# Side-chain replacements in a minibinder against a bacterial GST N-terminal domain-containing protein

A tryptophan on a short helix is the most distinctive residue of this site, offering both a broad aromatic face and a ring NH that can donate a hydrogen bond. It shares its helix with glutamates and a leucine, and the flanking loops supply a phenylalanine and several polar residues. The target is a bacterial GST N-terminal domain-containing protein, and the sequence shown may be one domain of it.

Target sequence: MSNVIVYTLRNCPTCDVARAALRERGIEFEERRVDENEEWWEEALKYAFTVPIIIWDEDDVEVGWEGDHG

Starting minibinder, 92 residues: PLPISRAEQERLKERVVRLVNAHPNDLERLRREVIAAFDETFGGLSGMMRRMIDKVFEVMAELPLKTAAARKRTYTEFLLFLVSALDNMHNQ

Predicted complex (target, then binder):
Amino acid sequence: MSNVIVYTLRNCPTCDVARAALRERGIEFEERRVDENEEWWEEALKYAFTVPIIIWDEDDVEVGWEGDHG
Amino acid sequence: PLPISRAEQERLKERVVRLVNAHPNDLERLRREVIAAFDETFGGLSGMMRRMIDKVFEVMAELPLKTAAARKRTYTEFLLFLVSALDNMHNQ
């Protein structure tokens, strides 16, 4: 079971694409909406200044999805 | 507080870009001007909104950005991200 975390915002089309892709691949993930939780906002800012941010297995950070973000 | 329109959101983004370009070397002034712009646009700032703003400025202040050009690019990116987050909270 993967320990995938995805930081997102509401109203983020790229986040929608990433979420759908992860689900199609059968990858379980924890979604962290940064506009709903200050701690998640602070966590996301350590990695990047855009969403989605995908943490693959704790150490592998992907900013954006397939070259897109927002 | 009333929702803001797409046009108001775009005007805020343009104002943020102008503020960063005007004050890339003065984060204290940039912070004051950005807070004023957000306060005016959203009709007030909640405690959570204010703390999210403060965190962005805290992060930006710690970045080792050595040129005005690097500061303009990076601060703009952080602050436009912040606009999107606050807009989502406000128009929820």

The binder meets the target through its third and fourth helices. Each design makes one replacement in the best sequence so far, called the incumbent, and is compared with it. All structures and binding changes described here are computed predictions, and none is an experimental observation.

## 1. M52R

Against the incumbent, which is the starting design, M52R likely loses on predicted binding. Binder M52, in helix 3, rests against target W41 and hydrogen-bonds to it through the backbone. Arginine keeps these interactions and adds a hydrogen bond to the backbone of target V34, but binder M48 loses contact with target N37 and E38. The new bond may not repay that disturbance.

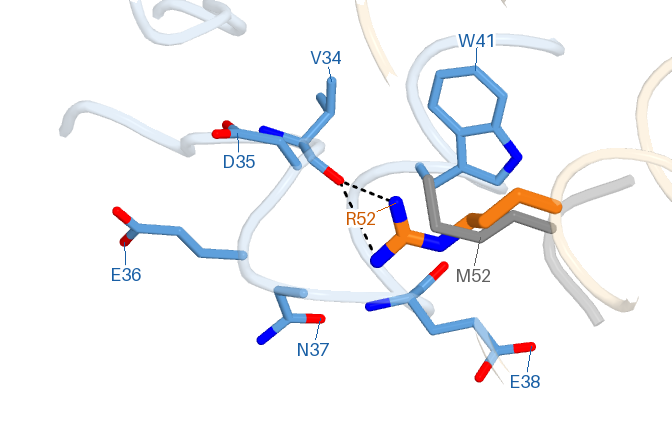
M52R near target V34, E38 and W41, with the old side chain in gray, the new one in orange and target residues in blue. Only one of the repeated predictions is pictured each time, with dashes for its possible hydrogen bonds; the text counts only contacts that most of the models share.

## 2. N88F

It seems from the model that the N88F variant binds less strongly than the incumbent. Binder N88, in helix 4, lies against target R10 and D35 and hydrogen-bonds to target N11 and the R10 backbone. The variant cannot be placed reliably, but a phenyl ring has no groups to make those bonds, which plausibly explains the loss.

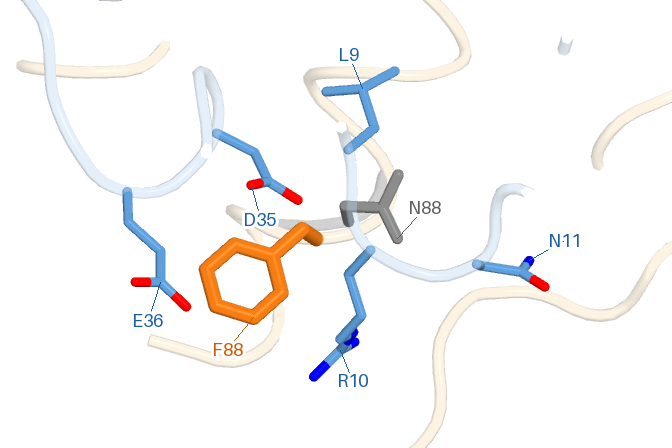
N88F beside target R10, N11 and D35.

## 3. A85I

According to the prediction, A85I makes the binder worse at holding the target. Binder A85, in helix 4, sets its methyl group against target W41. The contacts of isoleucine are uncertain, though its branched side chain may need more room than this close approach allows.

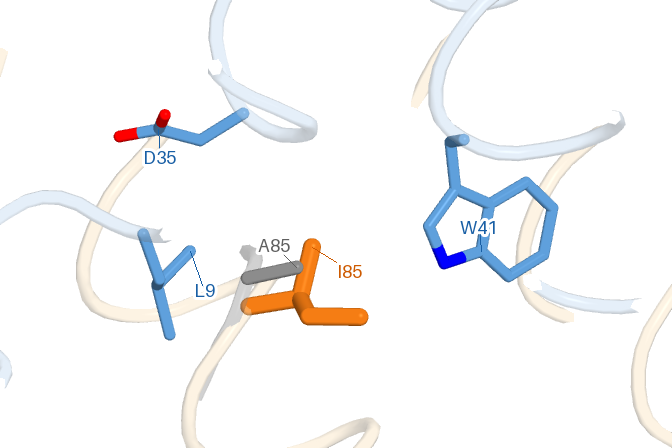
A85I with target L9, D35 and W41.

## 4. E77M

E77M probably impairs binding, as modelled. Binder E77, in helix 4, touches target F49, and methionine does the same. A nonpolar side chain might seem the better partner for an aromatic ring, yet it gains no new contact, and the contacts leave the decline unexplained.

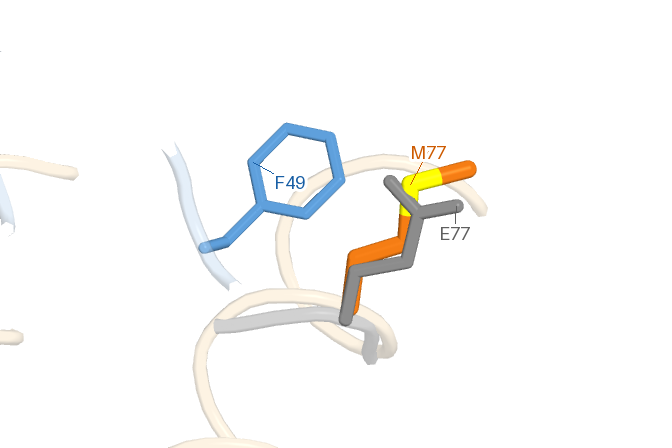
E77M next to target F49.

## 5. A85L

Applied to this binder, A85L is predicted to be detrimental to binding. No dependable structure shows what becomes of the alanine's contact with target W41. Leucine is more comfortable in a helix than isoleucine, so their shared outcome points to size as the likelier difficulty at binder position 85.

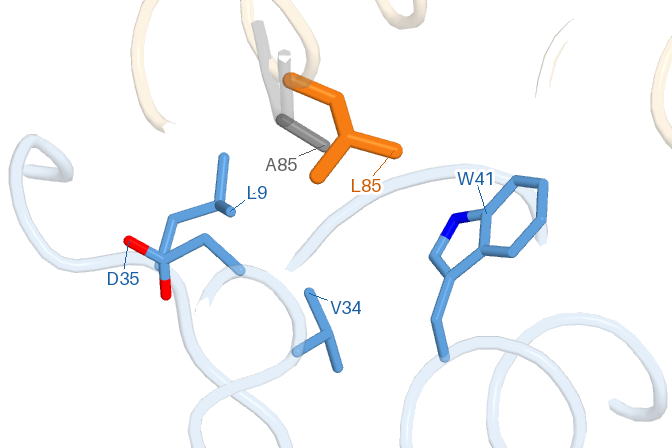
A85L among target L9, V34, D35 and W41.

## 6. F81D

Our calculations indicate that F81D strongly disfavors complex formation. Binder F81 projects from helix 4 into the middle of the site, where it meets target W41, L45, F49, T50 and V51. The variant's arrangement is unresolved, but aspartate would withdraw a large nonpolar surface and put a charge where water has little access.

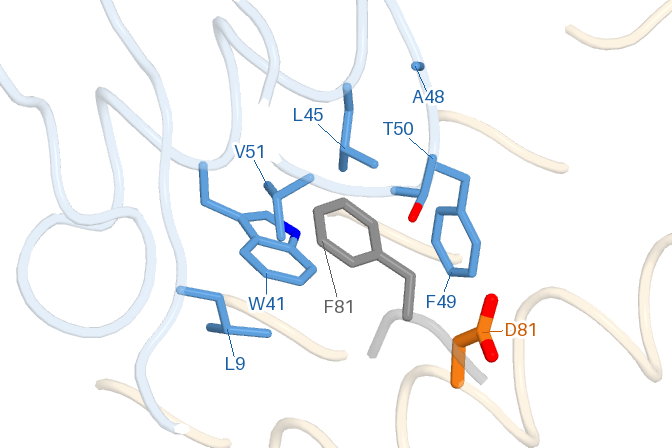
F81D with target W41, L45, F49, T50 and V51.

## 7. F81H

Against the incumbent, F81H likely loses by a wide margin on computed binding. Histidine keeps a flat ring at binder position 81, although the model cannot settle where it lies. Being smaller and more polar than phenylalanine, it is presumably a poor match for the hydrophobic surface around target W41, L45 and F49.

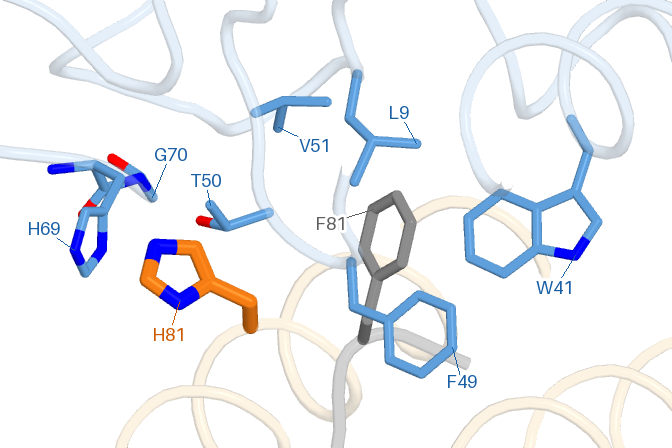
F81H near target L9, W41, F49 and V51.

## 8. L82D

It seems that the L82D variant binds far less strongly than the incumbent in the prediction. Binder L82, in helix 4, is part of the nonpolar surface that covers target W41. No trustworthy geometry emerges for aspartate, but the cost of stripping water from a carboxylate beside the indole ring is a reasonable explanation.

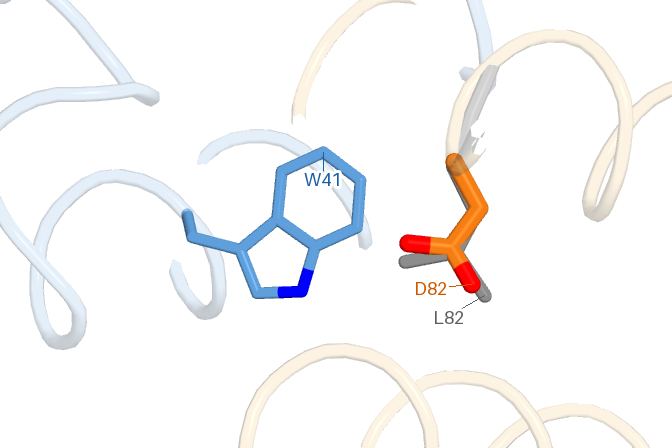
L82D beside target W41.

## 9. R51W

According to the prediction, R51W makes the binder much worse at holding the target. Binder R51, in helix 3, lies along target E38 and forms a salt bridge with it. Tryptophan, whose placement is in doubt, cannot supply the positive charge. The penalty may reflect both the missing ion pair and the difficulty of fitting a rigid ring against this acidic surface.

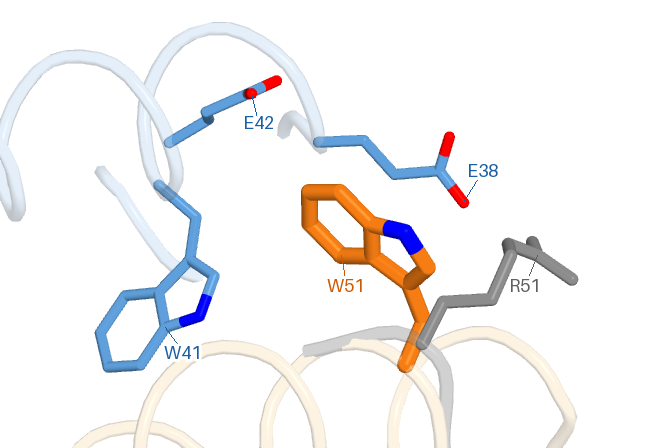
R51W with target E38, W41 and E42.

## 10. N88L

N88L probably impairs binding severely, judging by the calculation. Leucine is close to asparagine in size but lacks the amide that suits the polar surroundings of target R10, N11 and D35. Its own contacts cannot be assigned. Since phenylalanine also loses at binder position 88, hydrogen bonding appears to matter more here than filling space.

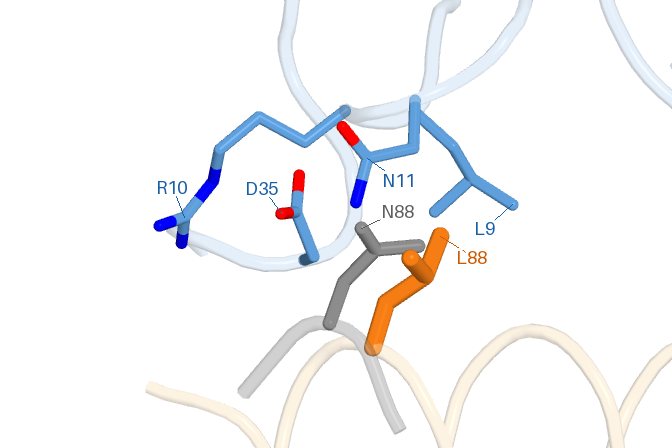
N88L alongside target L9, R10, N11 and D35.

## 11. M48S

Applied to this binder, M48S is predicted to be highly detrimental to binding. Binder M48, in helix 3, reaches across target N37 and E38. The model offers no firm arrangement for the variant, but serine is probably too short to cover that surface. The result suggests that packing against polar residues can be valuable too.

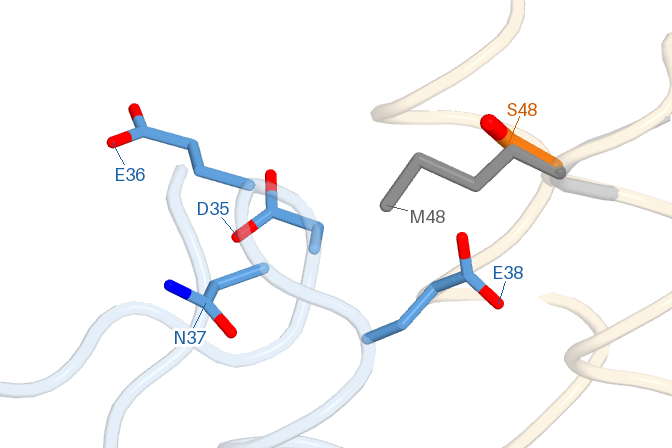
M48S, laid onto the earlier design's pose, with target D35, E36, N37 and E38.

## 12. F81E

Our calculations indicate that F81E greatly disfavors formation of the complex. Glutamate reaches farther than aspartate, yet it brings the same charge to the patch that binder F81 covers, including target W41, L45 and F49. Without a reliable structure the cause remains an inference, but extra length apparently cannot remedy the chemical mismatch.

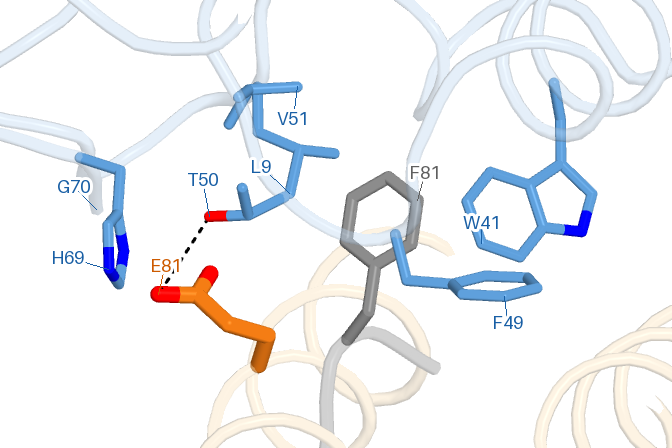
F81E among target L9, W41, F49, T50 and V51.

## 13. V56Y

Against the incumbent, V56Y likely loses heavily on predicted binding. Binder V56, in helix 3, fits against target W41 and L45. Tyrosine is much larger, and although its position cannot be established, a ring in this confined spot could hold the two proteins apart.

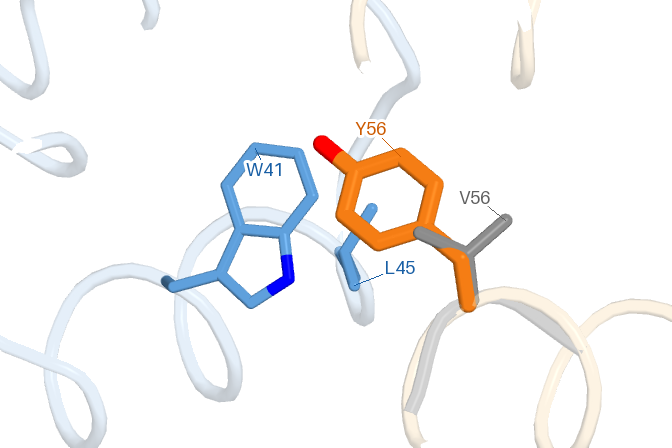
V56Y, superimposed on the earlier design's pose, with target W41 and L45.

## 14. F81Y

It seems from the calculation that the F81Y variant binds much less strongly than the incumbent. Tyrosine adds only a hydroxyl to the binder ring that contacts target W41, L45 and the F49 to V51 loop, yet the complex is no longer modelled with confidence. The pocket may offer that hydroxyl neither room nor a hydrogen-bonding partner.

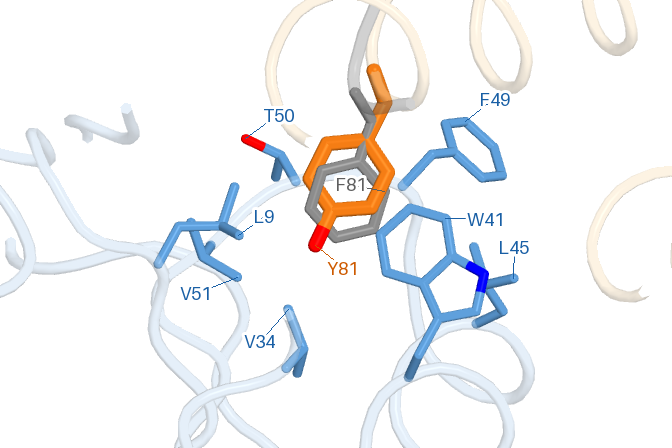
F81Y with target L9, V34, W41, L45 and F49.

## 15. L45P

According to the prediction, L45P leaves the binder less able to hold the target. This is the binder's own L45, a loop residue with no persistent target contact, and the variant's binding geometry is uncertain. The interface therefore gives no explanation, though proline might constrain the loop leading into helix 3.

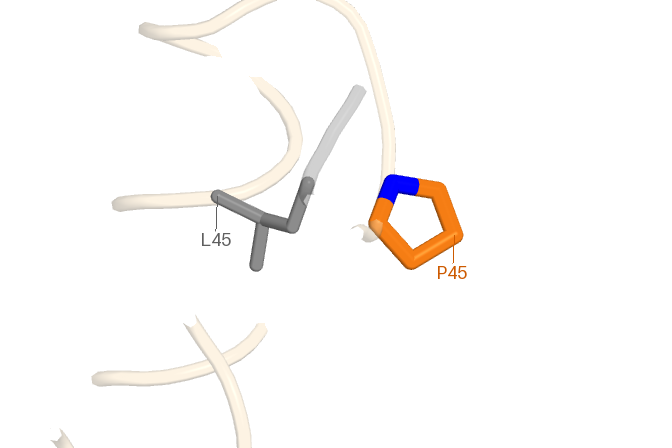
L45P in the binder, with no target residue close enough to be drawn.

## 16. V56T

V56T probably improves binding, and the predicted gain is large. Where binder V56 only packs against target W41 and L45, threonine forms a hydrogen bond to W41 while still touching L45. It has nearly the shape of valine, so it plausibly gives the indole NH a partner without the bulk of tyrosine.

Neighboring contacts also shift. Binder M48 now reaches target D35, binder K55 reaches target E38, and binder A85 reaches target L9, while binder F81 and N88 cease to pack against target V51 and D35, respectively. V56T is carried forward, and this design becomes the incumbent.

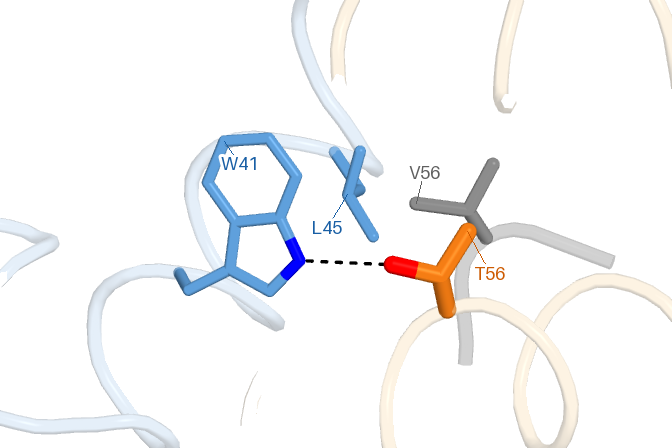
V56T beside target W41 and L45.

## 17. F78A

Applied to the binder carrying V56T, F78A is predicted to be beneficial for binding. Binder F78, in helix 4, contacts target L45 and F49, whereas alanine touches only F49. However, binder V59 and L63 now also meet target F49, and binder M52 gains target E38. In exchange, packing is lost between binder M48 and target D35, binder K55 and target E38, and binder T56 and target L45.

Removing the binder's ring may let the target's phenylalanine settle between helices 3 and 4. The incumbent now carries both V56T and F78A.

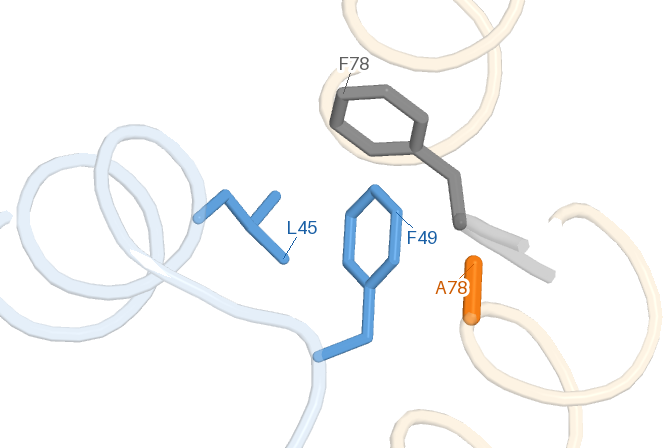
F78A with target L45 and F49.

## 18. F81N

Our calculations indicate that F81N disfavors complex formation. In the present incumbent, binder F81 contacts target L9, W41, L45, F49, T50 and V51. Asparagine retains only F49, adding a hydrogen bond to its backbone. Elsewhere, binder M60 gains target F49 and binder E77 gains target T50, while binder M48 loses target E36. The additions apparently cannot make up for the ring's broad hydrophobic contact, and F81 stays.

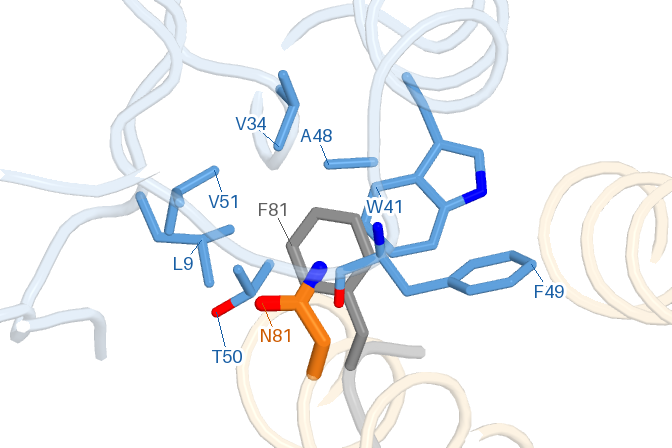
F81N near target L9, W41, F49, T50 and V51.

## 19. L82I

Against the incumbent, L82I likely ties on predicted binding. Isoleucine at binder position 82 lies against target W41 just as leucine does. Taken with the large loss for aspartate, this suggests that the position needs nonpolar character but tolerates a change in branching. The incumbent keeps L82.

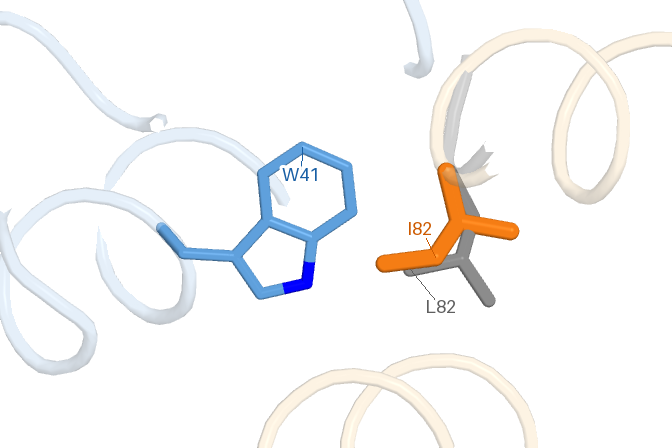
L82I next to target W41.

## The final design and what the target favors

The best design of the series carries V56T and F78A. It ranks far above the start in predicted binding, and its interface is modelled with confidence.

Final sequence: PLPISRAEQERLKERVVRLVNAHPNDLERLRREVIAAFDETFGGLSGMMRRMIDKTFEVMAELPLKTAAARKRTYTEALLFLVSALDNMHNQ

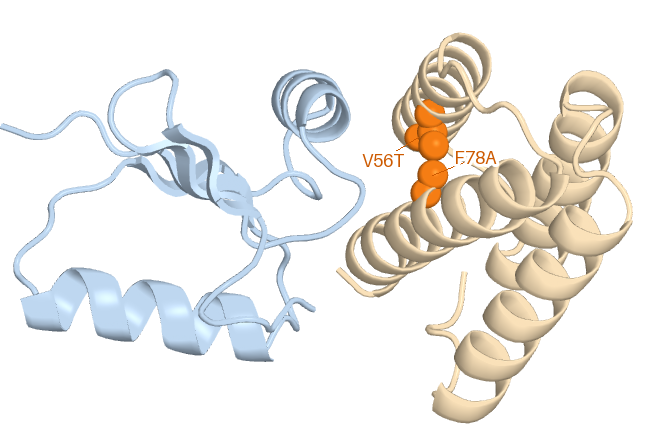
The whole final complex, with the target in pale blue, the binder in pale orange and the side chains changed by V56T and F78A as orange spheres.

The predictions favor a binder that encloses target W41 with nonpolar side chains and offers it a compact hydrogen-bonding partner. Threonine at binder position 56 provides that partner, while M52, A85 and either leucine or isoleucine at 82 supply the packing. Binder F81 spans the hydrophobic surface from target W41 to the F49 loop and is preferred to every charged or polar alternative tried, even tyrosine. Alanine is favored over phenylalanine at binder position 78, apparently because it lets V59 and L63 approach target F49.

Around this core, the predictions favor a long side chain at binder position 48, arginine at 51 to pair with target E38, and asparagine at 88 to hydrogen-bond with target R10, N11 and D35. Binder K55 also forms a salt bridge with target E42 in the final model, although no replacement tests its value. The binder changes that the predictions advise against are added bulk at 56 or 85, polarity at 81, negative charge at 82, and hydrophobic replacements at 51 or 88, together with serine at 48, arginine at 52, methionine at 77 and proline at loop position 45.